Side-chain changes in a nanobody modelled against a YwqK family antitoxin

The target was a toxin-antitoxin system YwqK family antitoxin from Rhodospirillales, possibly a single domain of it.

Target sequence: MGLFEWIVLGQIMLLLYASNHITKQLGFIFEKLNEQTPIISIEDLVEREGLKYVKFTDIPLTGPAEGKDEDGFFVKRNYKDGKLNGVYEYYDNKGQLDSKRTYRNGELV

Starting nanobody (VHH), numbered sequentially like the target: QVQLVESGGGLVQPGGSLRLSCAASGFTDTIIVTNWYRQVPGQGLEWVTSIFESGSTYYADSVKGRFTVSRDNPKSTVSLQMNSLKPEDTGVYYCMAPTFDTPGKRHWGQGTQVTVSS

Co-folded model of the target and the binder:
């Protein structure tokens, strides 16, 4: 293997390392931005044309929401584009996790 | 969808006992919690007791120590054992269950009458 081939291989390995490092930095930045996101209350959600919105907004909800449901039970719900997507948790009267299910595009998995 | 049917109501003297049943059919493994409510004459609906998927139970103060909620054949039948009945327990008893397959929807039975009178 000649000198030129070693230089090219080294450059490829540096590009792969940099790409992986950038990907990890973006993941860390998303985690920090997500930690700053306020908790959306179930009571602030409205439904329009089958999709969930935060009241007074016109973009379907993506992200977590929590609070008391229509029957007074505490829940944590996850939405994507206004539909249930991810984990849906129900809590008992002592505030302990009782049961959960996973949804994708509004449908139970 | 889940369908609920109550049974076991009737006429009983004060101090007596009744056992109500809430029979569930359909997607019963999606039941989140089974609740008993009662409609007392001249009043709104009153929450009586709940049994969660985990088996955890909770009671209104007015029935603690007298009523026991239990589940037979996981999520298929929920029973309400009512002991030391009082005239103020008279009413129509309903079971209600929210479910994961239709989130936000309440599933109600048609109700069963309980009358406590001498």

All structures and effects on binding described here are a model's presumably reasonable estimates, and none was measured.

The first step, F52L in the binder's CDR2, sharply decreased predicted affinity. F52 had rested against target F73, D92 and D98, whereas the leucine variant could not be placed on the target with confidence. A broad, flat ring probably covered this surface in a way that a smaller, branched side chain could not.

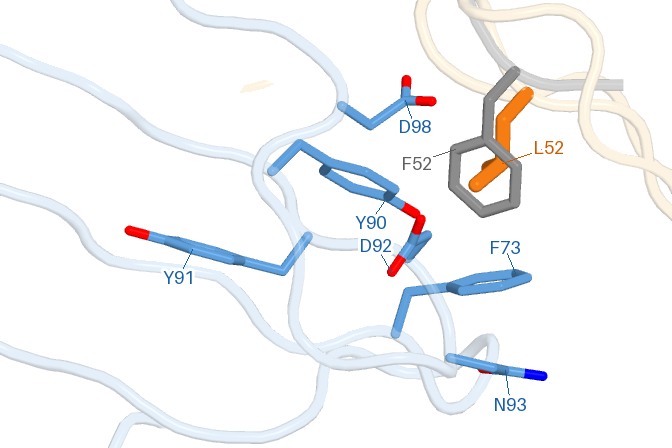
Binder change F52L beside target F73, Y90, D92 and D98, with the old side chain gray, the new one orange and target residues blue. The close-ups each come from a single predicted structure, whose polar contacts are dashed; the text counts only contacts that most of the models share.

S54Y, in the same loop, was also strongly disfavored by the calculation. The serine had hydrogen-bonded to target D98 through both backbone and side chain, and with tyrosine no reliable complex emerged. The rigid ring may have been hard to accommodate while keeping the backbone close to D98.

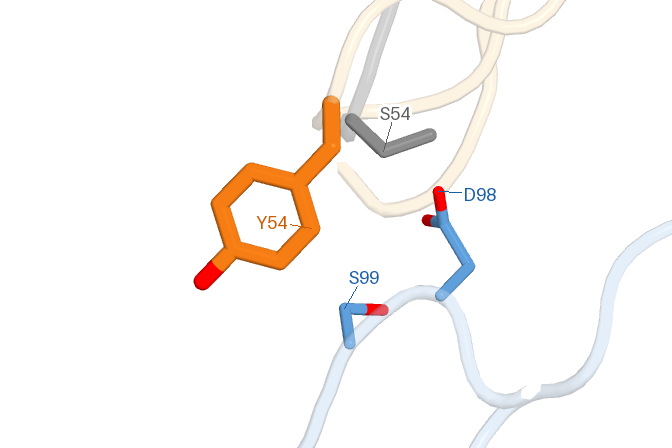
Binder change S54Y with target D98 and S99.

With Y58S, also in CDR2, predicted affinity was higher, and this design became the template for further changes. The tyrosine had lain along the target loop of D92, N93 and K94, hydrogen-bonding to D92. Serine touched and hydrogen-bonded to N93 instead, while binder S56 gained contact and a hydrogen bond with D92. Removing the ring apparently let small hydroxyl side chains settle against this polar loop.

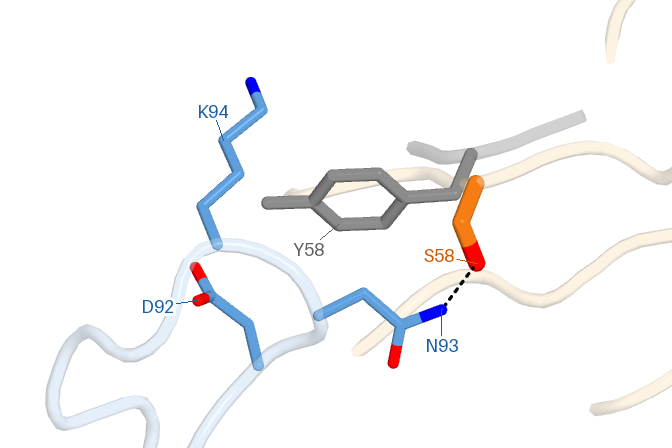
Binder change Y58S with target D92, N93 and K94.

F100D, in CDR3, was predicted to be severely damaging. The phenylalanine had nestled among target Y88, S99, K100, R101 and L108, with a backbone hydrogen bond to target Y103. The aspartate variant had no dependable binding mode. Despite the nearby lysine and arginine, the site seemed to require a large ring more than a complementary charge.

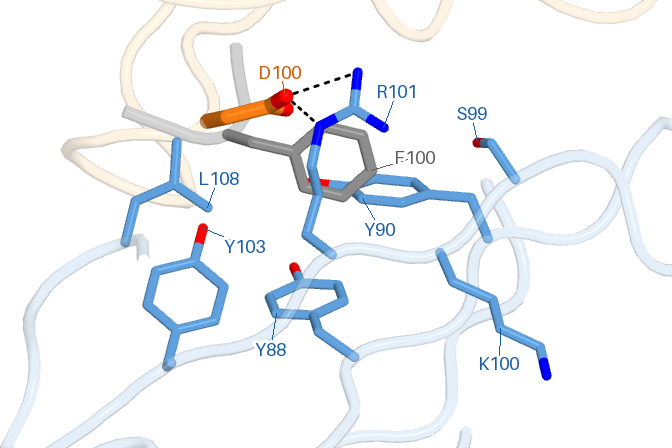
Binder change F100D with target Y88, S99, K100, R101, Y103 and L108.

In CDR1, V33P proved far inferior by the score. Valine had touched target F73 and Y90, but proline reached only Y90. Binder I32 also lost Y90, binder F100 lost target Y88, and binder E53 came near the like-charged target D98. Binder D29 exchanged its backbone hydrogen bond to target R101 for a salt bridge, and E53 gained a hydrogen bond to target S99, but these evidently did not offset the lost aromatic contacts.

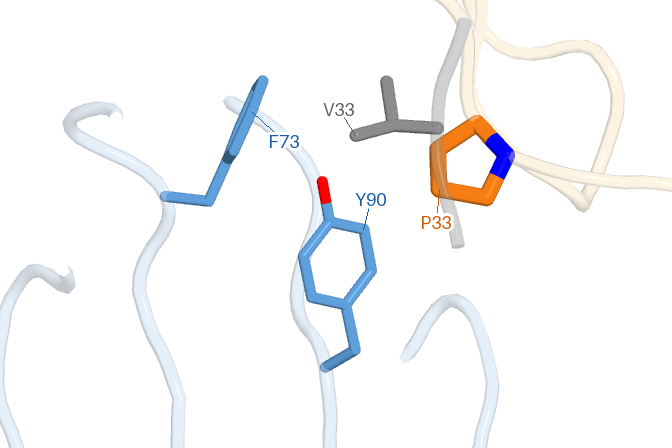
Binder change V33P with target F73 and Y90.

Predicted affinity fell steeply with P103I in CDR3. The proline had sat against target L84, whereas isoleucine met target G50 in an altered pose. Binder E53 and F100 both lost their packing against target S99, and binder D29 again traded its backbone bond to R101 for a salt bridge. The proline may have held CDR3 in a shape that suited the rest of the interface.

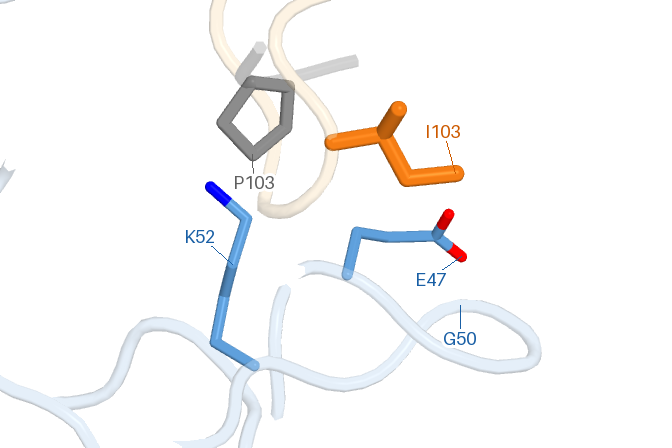
Binder change P103I with target E47, G50 and K52, the old binder laid onto the new pose.

I32Y, in CDR1, gave a much lower predicted affinity. Both isoleucine and tyrosine lay against target Y90, so the contacts did not explain the loss.

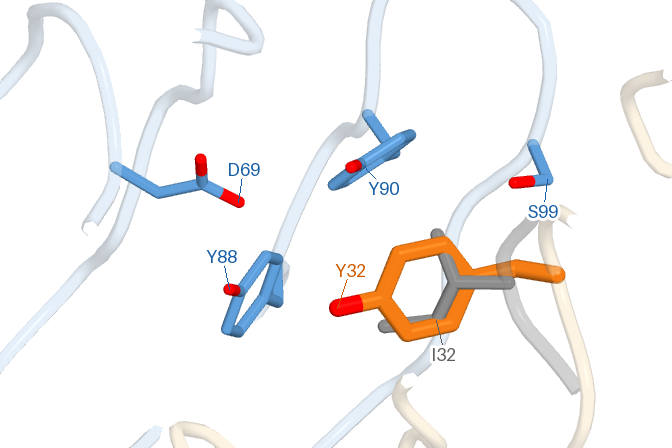
Binder change I32Y with target D69, Y88, Y90 and S99.

The calculation strongly disfavored F100E. As with aspartate, no credible pose remained to replace the ring's contacts with target Y88, S99, K100, R101 and L108. The extra methylene did not help, which suggested that the difficulty lay in exchanging an aromatic group for a carboxylate rather than in reach.

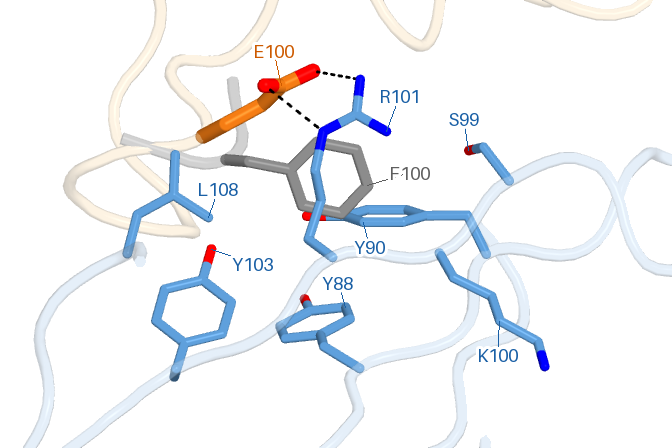
Binder change F100E with target Y88, S99, K100, R101, Y103 and L108.

V33T caused a large decrease in predicted affinity. Threonine left target F73 and Y90 and only grazed target D98. As with proline, binder I32 lost Y90, F100 lost Y88, and E53 approached D98. Threonine is nearly the shape of valine, so the two changes together implied that this aromatic patch needed both the form and the nonpolar character of valine.

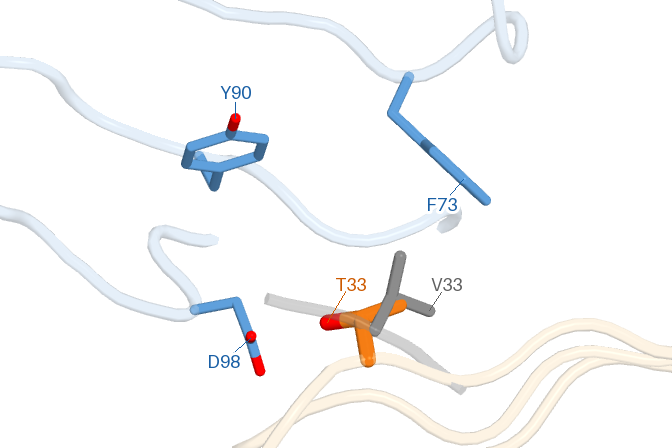
Binder change V33T with target F73, Y90 and D98.

P103A was likewise predicted to be highly damaging. Alanine gave up target L84 and merely brushed target E47 and K52, while binder T102 came to rest on K52. Binder E53 and F100 again lost their packing on S99. Since a larger and a smaller nonpolar residue both shifted the pose, the backbone constraint of proline was probably what mattered.

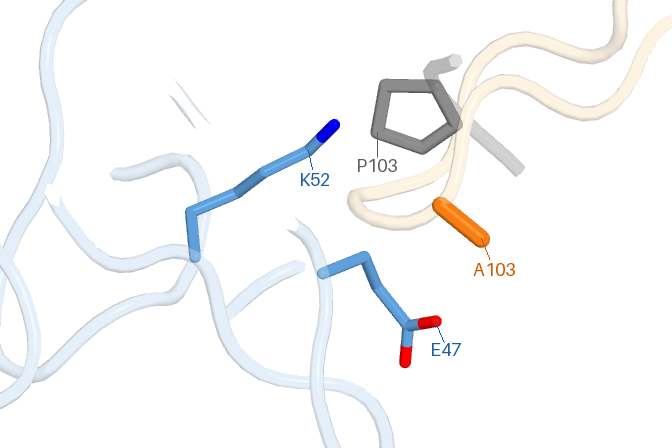
Binder change P103A with target E47 and K52, the old binder laid onto the new pose.

The CDR3 change D101G was markedly inferior by the score. The aspartate had made only glancing contact with target L108, and glycine was similarly remote from L108 and Y103. Elsewhere, binder D29 lost its backbone bond to target R101, binder T30 hydrogen-bonded to that arginine instead, and E53 neared target D98. With so little direct contact at stake, added flexibility next to binder F100 was a plausible cause.

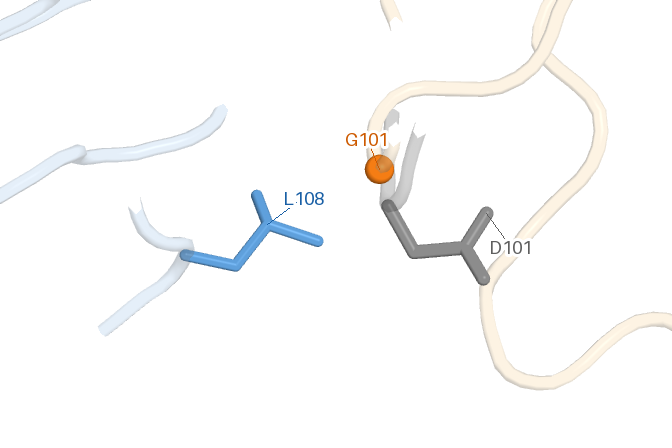
Binder change D101G with target L108.

S58T left predicted affinity essentially unchanged, and serine was retained. Threonine kept the contact with target N93 but not the hydrogen bond. The earlier gain at this position therefore probably owed more to removing the bulky tyrosine than to that particular bond.

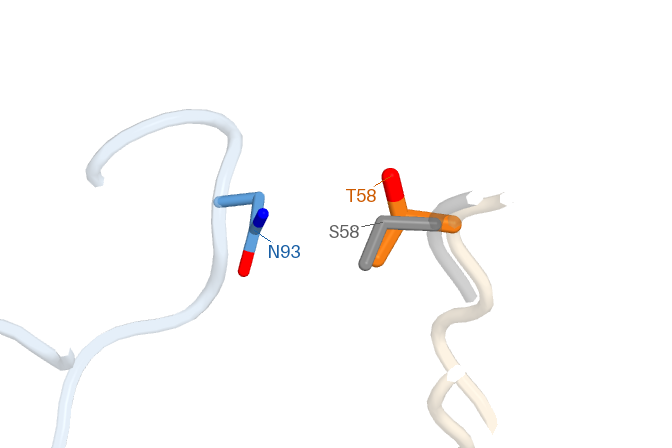
Binder change S58T with target N93.

D101Y was predicted to be tolerated, with no clear advantage, and was not adopted. Like aspartate, tyrosine scarcely reached target L108. The negative charge thus appeared dispensable, consistent with the glycine result having arisen from backbone freedom.

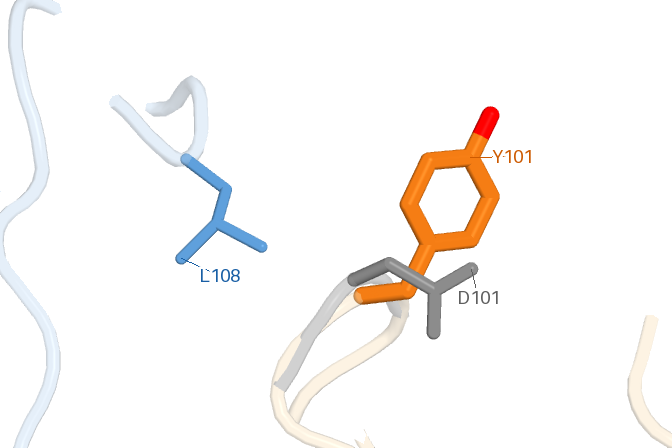
Binder change D101Y with target L108.

F100Y increased predicted affinity and was carried into the template. Tyrosine preserved the contacts of phenylalanine, including the backbone bond to target Y103, and also packed against target Y90 and Y103. It formed hydrogen bonds to the backbone and side chain of target S99, to which binder E53 now bonded as well. Binder V33 and F52 lost contact with Y90, and binder R106 lost a hydrogen bond to the backbone of target E70. Unlike the acidic replacements, tyrosine supplied a polar group while keeping the ring, which likely explained the net gain.

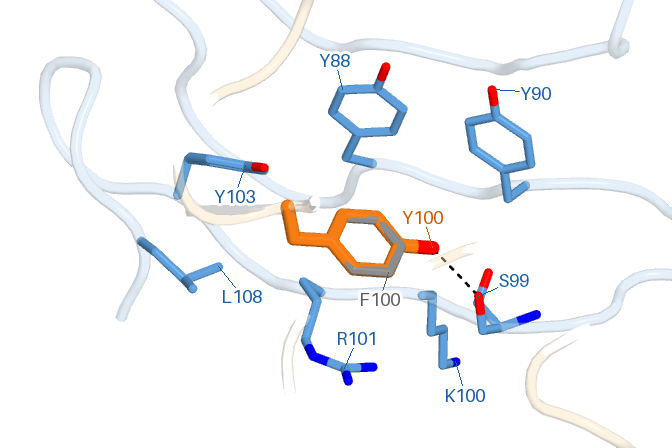
Binder change F100Y with target Y88, Y90, S99, K100, R101, Y103 and L108.

S54R was about level with the template by the score, so serine stayed. Arginine kept the backbone hydrogen bond to target D98, lay against that residue and bonded to its backbone. Binder S56 and T57 gained hydrogen bonds to target N93, but S58 lost its own, and E53 lost its bond to S99 and approached D98. These exchanges seemed to cancel. Size alone was therefore unlikely to explain the tyrosine result, since the long but flexible arginine was accommodated, albeit in a later template.

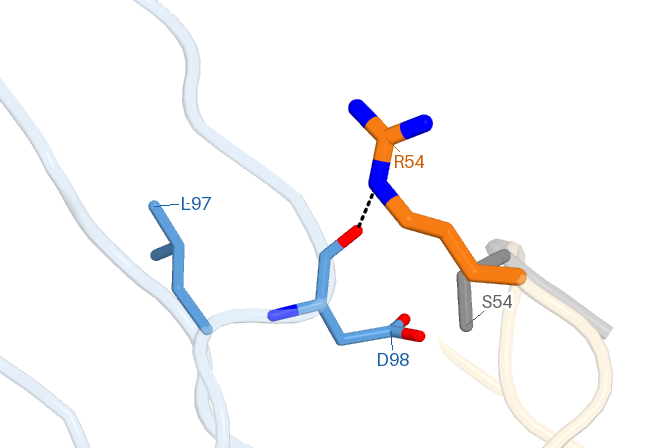
Binder change S54R with target L97 and D98.

P98L, in CDR3, was favored by the calculation and entered the template. The proline had been only just within reach of target D71 and Y90. Leucine packed against D71 and F73, and binder Y100 gained a hydrogen bond to the backbone of target K100. The longer nonpolar side chain presumably filled space that proline had left open beside F73.

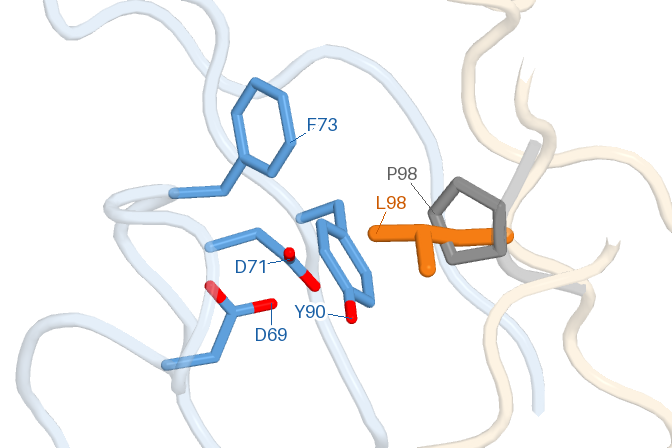
Binder change P98L with target D69, D71, F73 and Y90.

The best design overall combined Y58S, F100Y and P98L. Its predicted affinity was far higher than that of the starting nanobody, and its interface was modelled with confidence.

Final sequence: QVQLVESGGGLVQPGGSLRLSCAASGFTDTIIVTNWYRQVPGQGLEWVTSIFESGSTSYADSVKGRFTVSRDNPKSTVSLQMNSLKPEDTGVYYCMALTYDTPGKRHWGQGTQVTVSS

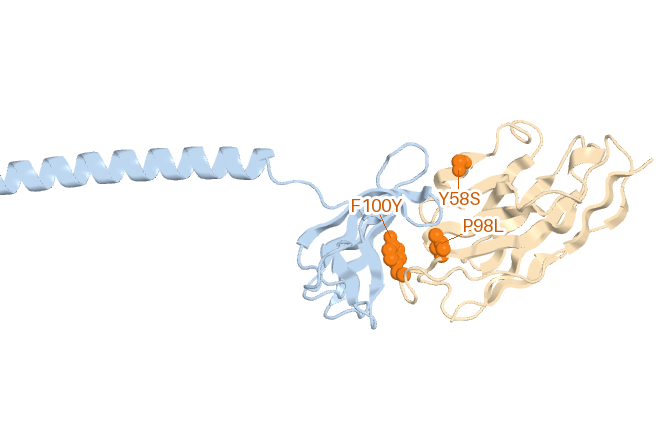
The whole final complex, with the target pale blue, the binder pale orange and the side chains that differ from the start shown as orange spheres.

Taken together, the predictions favored a binder that covered the target's exposed strands with closely fitted aromatic and nonpolar groups. Binder position 100 called for an aromatic ring among target Y88, Y90, R101 and L108, preferably tyrosine, whose hydroxyl could bond to S99. Target F73 was best served by binder F52, V33 and L98, and target Y90 by binder I32. Along the polar edge, the calculation preferred a small hydroxyl residue at 58 facing target N93, and serine or arginine at 54 with its backbone bonded to target D98. Salt bridges from binder E53 to target R101 and from binder R106 to target D71 were present in the best design, although neither binder residue was varied.

The predictions argued against acidic residues at binder position 100, leucine at 52, tyrosine at 32 or 54, and proline or threonine at 33. They also favored keeping the proline at 103, next to target L84, and avoiding glycine at 101, probably because the shape of CDR3 mattered even where its side chains made little contact.